The surface this antibody Fv covered on its target, a RidA family protein from Pseudomonadota, consisted mostly of loops, with a little helix and strand, and mixed hydrophobic side chains with charges of both signs. Every structure and outcome here was a prediction model's view of that interface, and none was measured in a lab.

Target sequence: MSITRYESSAVYSKVTEANGMVFTAGVIPTDLARDVTGQTSEVLAEIDRLLALAGTDKSKVVQATVWLNDIRHRDGMNTAWSAWLGGKDAPARACVEAKLIDPRMLVEISVVAVK

Starting heavy and light chains: VH: EVQLVESGGGLVQPGGSLRLSCAASGFTISDFYMNWVRQAPGKGLEWVGEIKNEQLDFTTHYAESVKGRFTISRDDSKNSLYLQMNSLKTEDTAVYYCARLLGLFEFERDEEYYKAPWGQGTTVTVSS VL: DIVMTQTPLSLSVTPGQPASISCKSSQSLQGAKGPILLNWVLQKPGQSPQRLIYEASNRASGVPDRFSGSGSGTDFTLKISRVEAEDVGVYYCMQEASRYTFGQGTKLEIK

This is the structural model for those sequences.
């Protein structure tokens, strides 16, 4: 068994791959002035990019974890989430509240996909 | 001692270009978002732009008044911040400050974290 | 963009007397659960700006306790309980909830 790592820094990799499974890091927004729908759209676009690095795509996502800085942002997050899925291939998803590393970050998402 | 020192200001004609530098000492900029703020003669403070750190992929954001003409960059290995100003206008005449502007943040440990060091400023004059 | 409006734009105060500066934002500065994203900054004559208050009410290191900040939502106040000669300068509120915006500034002078 081997582990492939993509876009690594000293403390984490943005993507890891082992045994046909692909794992993203927690993906955070960079444009912190947008509302939760906008921040979620940015995060999901980055997830698409990261999955493509490992040769997979959103139709193969089996698990997702969504962290919101305030659970009341769930509906705004779901607007972007639903648009991203297009009514297909919903993964096993947890959506919870957590204190994120910047209070202006409204959302963070991590996914696990198969190849 | 925490310091920011700007340089590169001067007199330039409308339509010209100028590159400002900001050297940081007493702290490592790599963990922080860094900003440029300007102050026209006799006027208040105006935010120019921000560059994020590596964790946020060094993304940049600009005030509408400078968007498309100014570019912020950083070199964390040199502990330095830069502002490239192109297509300069007389309205860009100001003292330019580099600053660690955000009052919140990444290291929630003590009073040093909440200091917002500002440089002494460098003067840019745009006139014919 | 969040617009910050300060009142008054100028104050002339007898030493030892209180001063109060109002700042209003066009949107709430509590867009997320947690801290209020409002700062106060002072620029003394001939000097660079420096932070006085962060998170609406917390004094920065070295700031005397005669300075206090209060407010929430869209309405904020900076108070100086007893103005001293060293307090002259221009006071700015600044939001950091969506990019950064400064108020117009309030010039404090000694009568």
């Amino acid at each position: 068994m081997s582990i492939t790592r993509y876009e690594s820094s000293a403390v984490y990799s943005k993507v890891t791959e082992a045994n046909g499974m692909v794992f993203t890091a927690g993906v955070i927004p960079t444009d912190l002035a947008r509302d939760v729908t906008g921040q979620t759209s940015e995060v999901l676009a980055e997830i698409d990019r990261l999955l493509a690095l490992a040769g997979t795509d959103k139709s193969k996502v089996v698990q997702a974890t969504v962290w919101l800085n305030d659970i009341r942002h769930r509906d705004g997050m779901n607007t972007a989430w639903s648009a991203w899925l297009g009514g297909k291939d919903a993964p096993a998803r947890a959506c919870v509240e957590a204190k994120l590393i910047d209070p202006r970050m409204l959302v963070e998402i991590s996914v696990v996909a198969v190849k | 001692e925490v310091q920011l020192v700007e340089s590169g200001g001067g007199l330039v004609q409308p339509g010209g270009s100028l590159r400002l530098s900001c050297a940081a000492s007493g702290f490592t900029i790599s963990d922080f978002y860094m900003n440029w703020v300007r102050q026209a003669p006799g006027k208040g403070l105006e935010w120019v732009g921000e560059i994020k750190n590596e964790q946020l992929d060094f993304t940049t954001h600009y005030a509408e008044s400078v968007k498309g003409r100014f570019t912020i960059s950083r070199d964390d290995s040199k502990n330095s911040l830069y502002l490239q100003m192109n297509s300069l206008k007389t309205e860009d005449t100001a003292v330019y400050y580099c600053a660690r502007l955000l009052g919140l943040f990444e290291f929630e440990r003590d009073e040093e974290y909440y200091k917002a060091p500002w440089g002494q400023g460098t003067t840019v004059t745009v006139s014919s | 963009d969040i617009v910050m409006t300060q009142t008054p734009l100028s104050l002339s105060v007898t030493p030892g007397q209180p001063a109060s500066i109002s700042c209003k934002s066009s949107q709430s500065l509590q867009g997320a659960k947690g801290p209020i994203l409002l700062n106060w900054v002072l620029q003394k004559p001939g000097q660079s700006p420096q932070r006085l208050i962060y998170e609406a009410s917390n004094r920065a290191s070295g700031v005397p306790d005669r300075f206090s900040g209060s407010g929430s939502g869209t309405d904020f106040t900076l108070k100086i309980s007893r103005v001293e000669a060293e307090d002259v300068g221009v006071y700015y509120c600044m939001q950091e909830a969506s990019r950064y915006t400064f108020g117009q500034g309030t010039k404090l002078e000694i009568k």

Numbering runs sequentially along each chain rather than by an antibody scheme, and binder residues are marked heavy or light. Each variant was built on the baseline, meaning the best design up to that point, beginning with the starting Fv.

For light L37V, in CDR-L1, the model expected binding to fall sharply. The leucine had rested against target R104, and with valine the antibody could no longer be placed reliably. Valine is shorter and branches next to the backbone, so it probably could not reach the arginine in the same way. The baseline stayed.

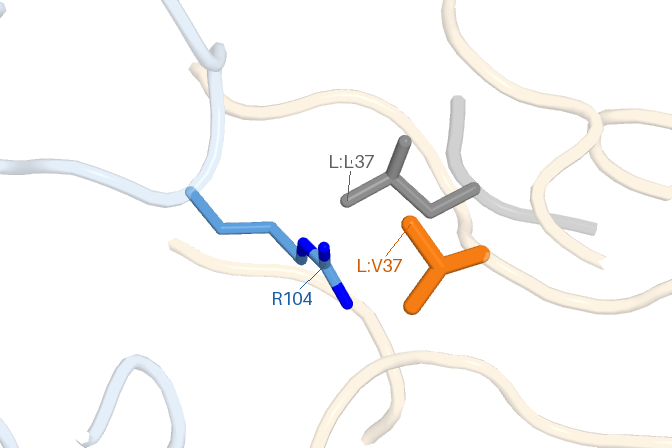
Light L37V beside target R104, with the old side chain in gray, the new one in orange and target residues in blue. In every panel, a dashed line is a polar contact in that particular model; the text counts only contacts that most of the models share.

Predicted affinity following heavy L56Y and light A32H turned out much lower. Heavy L56, in CDR-H2, had nestled among target I28, T30, L32 and M105, while light A32, in CDR-L1, had no stable partner. The variant gave no dependable pose. A tyrosine may have been too bulky for that largely hydrophobic patch, although the histidine could also have been responsible.

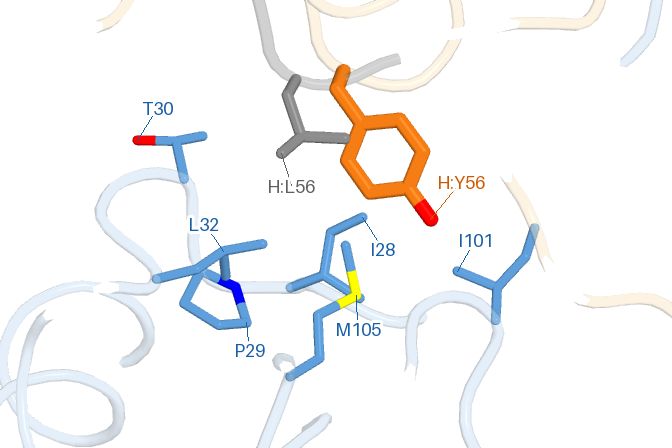
Heavy L56Y among target I28, P29, T30, L32, I101 and M105.

The binder with heavy L56K and heavy L102W was predicted to underperform the baseline by a wide margin. Its placement was uncertain, leaving only the old contacts as a guide. Lysine brought a charge to the hydrophobic patch around target I28, and tryptophan added bulk in CDR-H3 where heavy L102 had leaned on target R104. Either could have done the damage, and neither was kept.

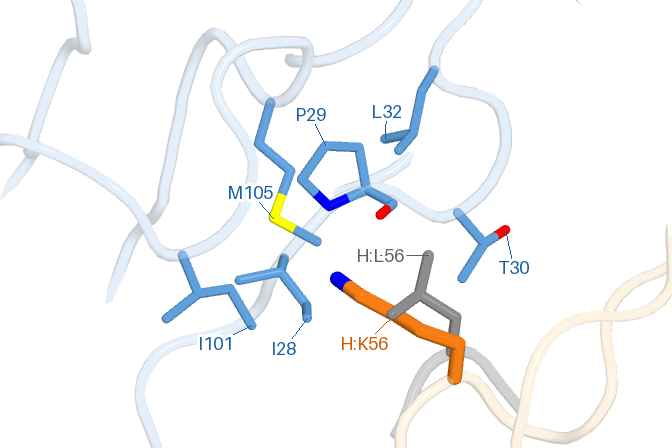
Heavy L56K, laid onto the earlier design's pose, near target I28, T30, L32 and M105.

In the variant with heavy L104F and light P35F, modelled binding was weaker than in the baseline. The original residues, from CDR-H3 and CDR-L1, had both touched target P103. No trustworthy pose emerged, so crowding by the aromatic rings and loss of the light-chain proline's rigidity remained only possible explanations.

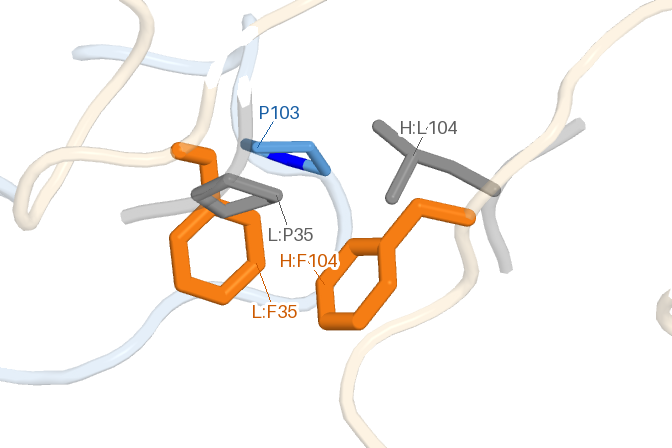
Light P35F and heavy L104F around target P103.

Heavy L102G brought a large predicted gain in complex formation. Where leucine had pressed on target R104, glycine hardly reached it, and heavy Q55 lost contact with target I28. However, heavy F105 now lay against target K99 and P103 and formed a backbone-to-backbone hydrogen bond with target I101. Removing a side chain probably gave CDR-H3 the room or flexibility to settle along this loop. This variant became the baseline.

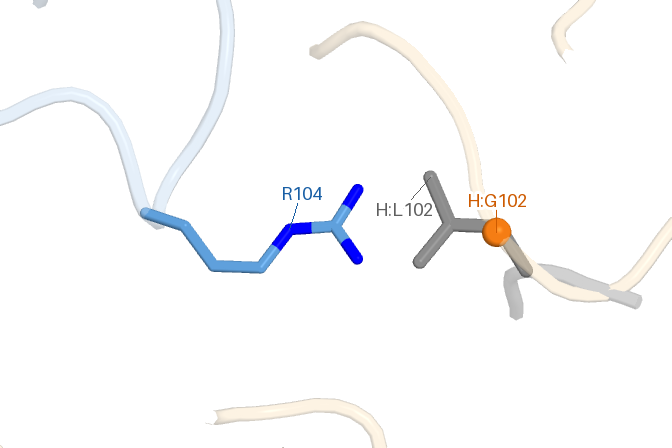
Heavy L102G next to target R104.

With heavy Q55Y and light A97V adopted, the target was expected to be held far more weakly. In CDR-H2, tyrosine kept the glutamine's contact with target I101 and added target Y12 and I28, while light position 97, in CDR-L3, remained marginal. Heavy T59 gained a hydrogen bond to target T30, but heavy F105 came away from target K99 and D102. The added contacts may have cost CDR-H3 its fit, and both substitutions were dropped.

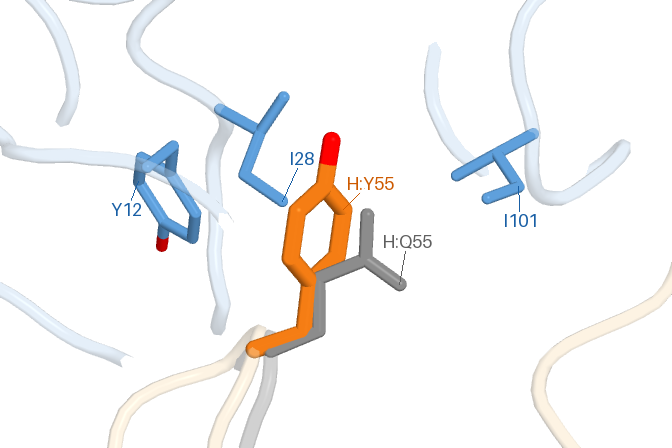
Heavy Q55Y with target Y12, I28 and I101.

For heavy R109K with light Y100W, the model expected binding to fall. Heavy R109, in CDR-H3, had sat near the like-charged target R104, to which light Y100, in CDR-L3, had hydrogen bonded. Neither replacement kept a steady contact. Losing the tyrosine's bond plausibly outweighed any relief from repulsion, though the effects were not separated.

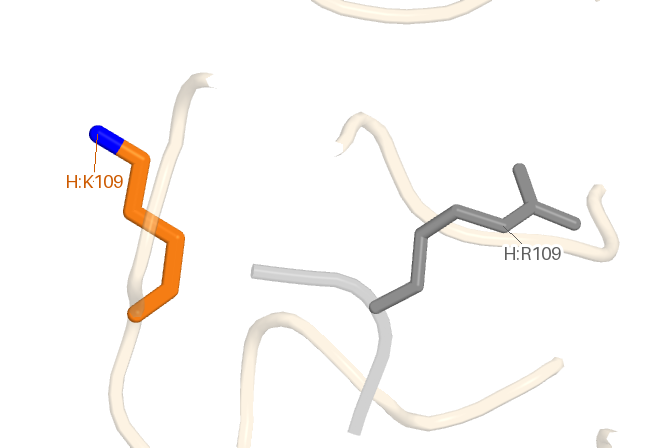
Heavy R109K, with the old binder laid onto the new pose and no target residue close enough to draw.

Computed affinity after light K33R and light E96L came out much lower. Light K33, in CDR-L1, had formed a salt bridge with target E97, and light E96, in CDR-L3, a backbone hydrogen bond to target R104. The model could not settle on a complex. Arginine preserves a charge whereas leucine removes one near target R104, making light E96L the likelier cause on chemical grounds alone.

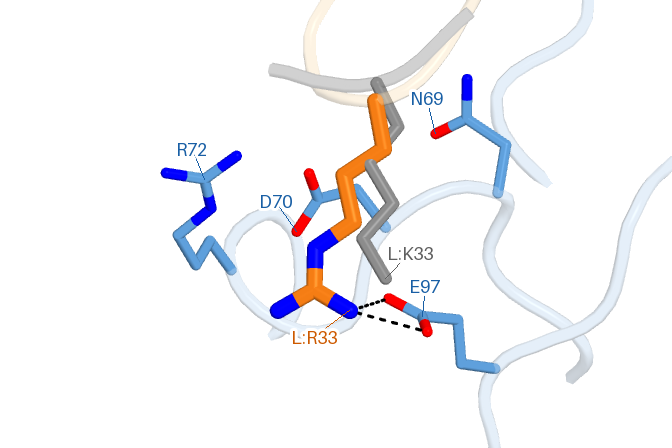
Light K33R near target N69, D70, R72 and E97.

The binder with heavy G103Y roughly matched the baseline in predicted binding. This CDR-H3 glycine had only grazed target D102, P103 and R104. Tyrosine packed against target P103, heavy E108 gained a salt bridge to target K99, and heavy Q55 regained target I28. The contacts did not explain why no benefit followed, and the baseline kept its glycine.

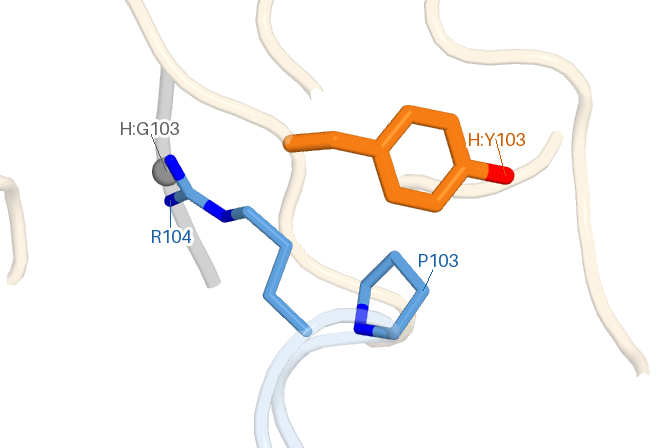
Heavy G103Y beside target P103 and R104.

In the light A32G variant, the modelled hold on the target was weaker than in the baseline. In that baseline, the alanine touched target D70 and made a backbone hydrogen bond to target R72. Glycine merely brushed target N69, D70 and H73. Removing the methyl group probably loosened this part of CDR-L1 with nothing to compensate.

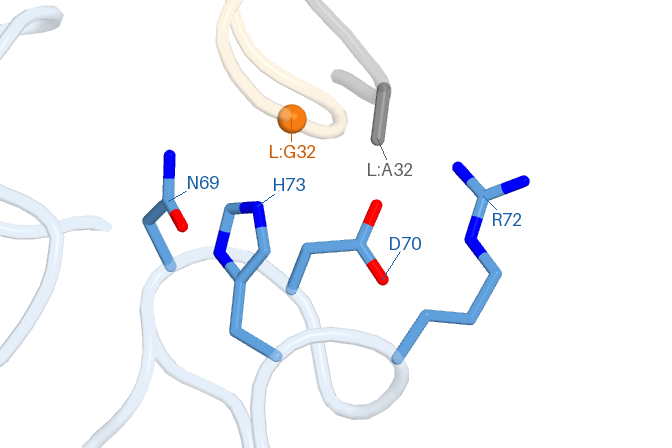
Light A32G with target N69, D70, R72 and H73.

Light G31K together with light A32G produced a predicted gain in complex formation. Light G31 had lacked a steady partner, but lysine hydrogen bonded to the backbone of target L32, made a backbone hydrogen bond to target N69, and lay along target R104 and L106. Light G32 again made only glancing contact. Since light A32G alone had hurt, the gain pointed to the lysine, whose long hydrocarbon stem can pack while its amine reaches a backbone carbonyl. Both substitutions entered the baseline.

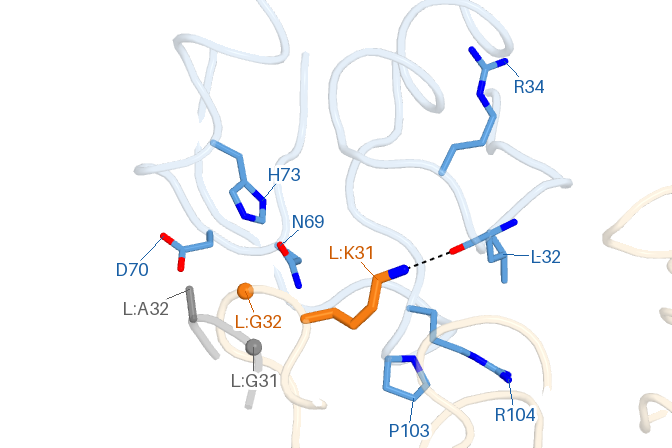
Light G31K and A32G amid target L32, N69, D70, H73 and R104.

Were light K31D adopted, the model indicated, the target would be held more weakly. Aspartate exchanged the lysine's contacts for a hydrogen bond to target H73. Nearby, light K33 gained a backbone hydrogen bond to target D70 but lost its packing against target E97. A short acid apparently could not replace the lysine's reach or its donor group, so lysine stayed.

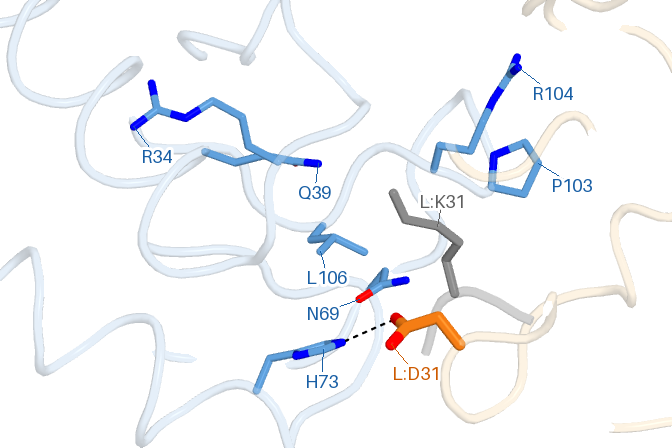
Light K31D near target N69, H73, R104 and L106.

For heavy Y33W, in CDR-H1, the model expected binding to hold about level. Tryptophan gave up the tyrosine's hydrogen bond to target D102 but spread across target L32, D102 and M105. Heavy K52 gained a hydrogen bond to the target T30 backbone, and heavy R109 paired with target D102 while approaching the like-charged R104. Heavy Q55, L56 and F105 each lost some packing. The changes seemed to cancel, and tyrosine was retained.

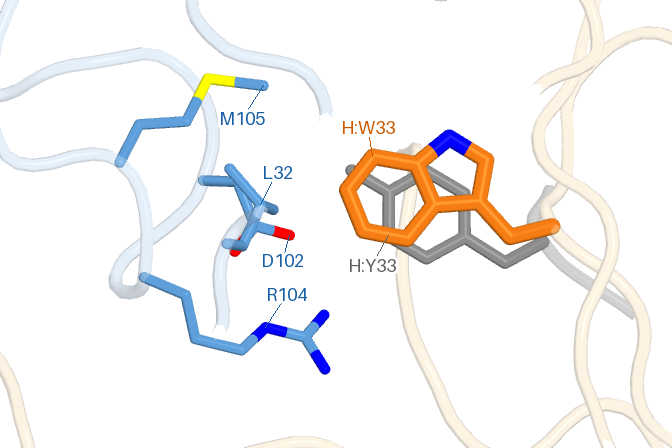
Heavy Y33W with target L32, D102, R104 and M105.

Predicted affinity following heavy Y33N and light E96Q turned out far lower. Asparagine lost the tyrosine's bond and packing with target D102, and glutamine lost the backbone hydrogen bond to target R104. Although heavy E50 gained a salt bridge to that arginine, light L37 slipped off it, and heavy F105 lost its bond to target I101. The grip on this whole loop appeared to suffer, with neither substitution separately to blame on this evidence.

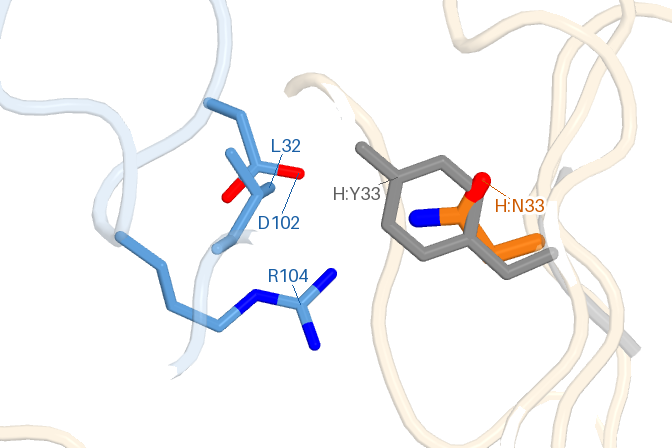
Heavy Y33N beside target L32, D102 and R104.

The binder with heavy G103E and light L37W was computed to fall well short of the baseline. Both positions kept their contacts, the heavy one a backbone hydrogen bond to target R104 and the light one its packing against target P103 and R104. Elsewhere, heavy F105 lost its bond to target I101 and its contact with D102, and light K31 lost its bond to target N69. The new charge or bulk may have displaced these neighbours.

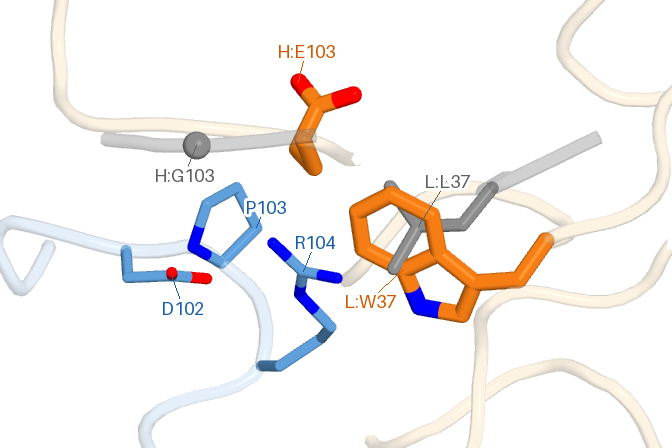
Light L37W and heavy G103E around target D102, P103 and R104.

In the variant with heavy G103Y and light K33R, modelled binding was stronger than in the baseline. Tyrosine kept the backbone hydrogen bond to target R104 and added packing against target P103, while heavy E108 again paired with target K99. Arginine preserved the lysine's contact with target D70 and salt bridge to target E97, despite nearing the positive target R72. Heavy G103Y had been neutral on an earlier baseline, so the gain could have reflected the arginine, the combination or the changed background. Both were carried forward.

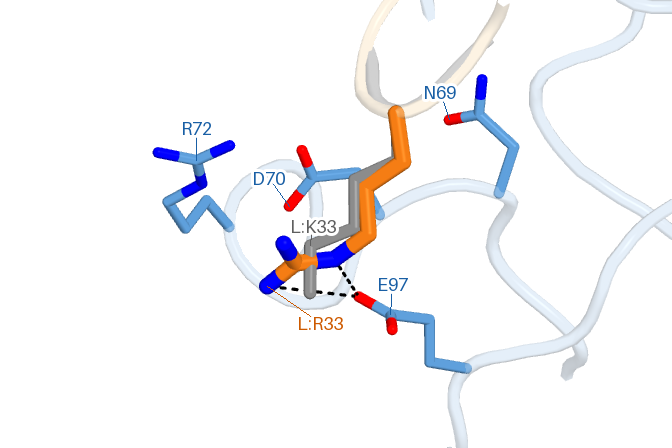
Light K33R with target N69, D70, R72 and E97.

With light R99Y, in CDR-L3, the target was expected to be held more loosely. Tyrosine still touched target A33 but replaced the salt bridge to target D31 with a hydrogen bond. Light R33 gained bonds to target D70, whereas light E96 lost its backbone bond to target R104 and heavy Q55 left target I101. A positive partner probably suited target D31 better, and the arginine stayed.

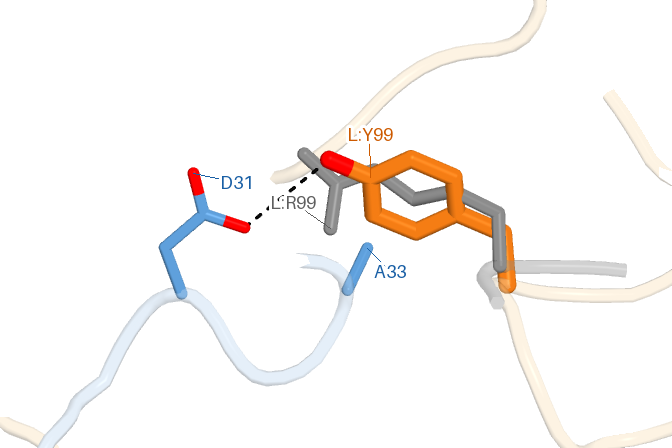
Light R99Y beside target D31 and A33.

The best design overall therefore carried heavy L102G and G103Y with light G31K, A32G and K33R. It was predicted to bind far better than the start, and its interface was modelled with confidence.

Final sequences: VH: EVQLVESGGGLVQPGGSLRLSCAASGFTISDFYMNWVRQAPGKGLEWVGEIKNEQLDFTTHYAESVKGRFTISRDDSKNSLYLQMNSLKTEDTAVYYCARLGYLFEFERDEEYYKAPWGQGTTVTVSS VL: DIVMTQTPLSLSVTPGQPASISCKSSQSLQKGRGPILLNWVLQKPGQSPQRLIYEASNRASGVPDRFSGSGSGTDFTLKISRVEAEDVGVYYCMQEASRYTFGQGTKLEIK

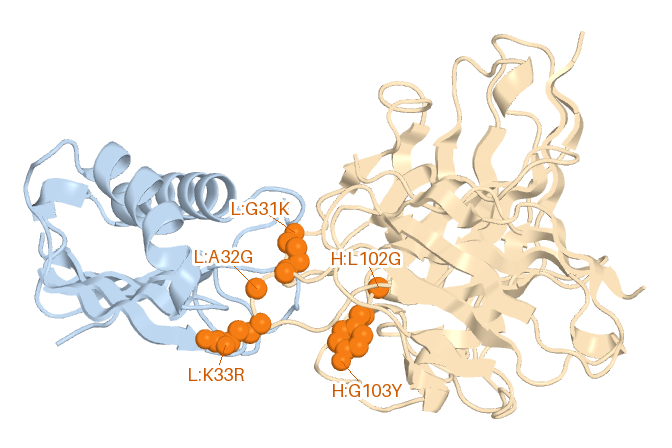
The whole final complex, with the target in pale blue, the binder in pale orange and side chains that differ from the start as orange spheres.

Taken together, the predictions favored a binder that enclosed the target loop from K99 to L106. Glycine at heavy 102 appeared to let aromatic heavy F105 lie along it, while heavy Y103, light P35 and light L37 gathered around target P103. Acidic light E96 met target R104, heavy E108 met target K99, and either tyrosine or tryptophan at heavy 33 covered target D102.

Around that core, the favored design had a long lysine at light 31, positive side chains at light 33 and 99 facing target E97 and D31, acidic heavy D57 facing target K14, and leucine at heavy 56 on the patch around target I28.

The predictions disfavored valine at light 37, aspartate at light 31, tyrosine at light 99, and glycine at light 32 without the neighbouring lysine. Paired substitutions argued, less directly, against replacing heavy L56, light E96 or light Y100, and against larger rings at heavy 55, 102 and 104 or light 35 and 37. New contacts alone did not ensure better predicted binding, particularly when heavy F105 lost part of its hold on the target.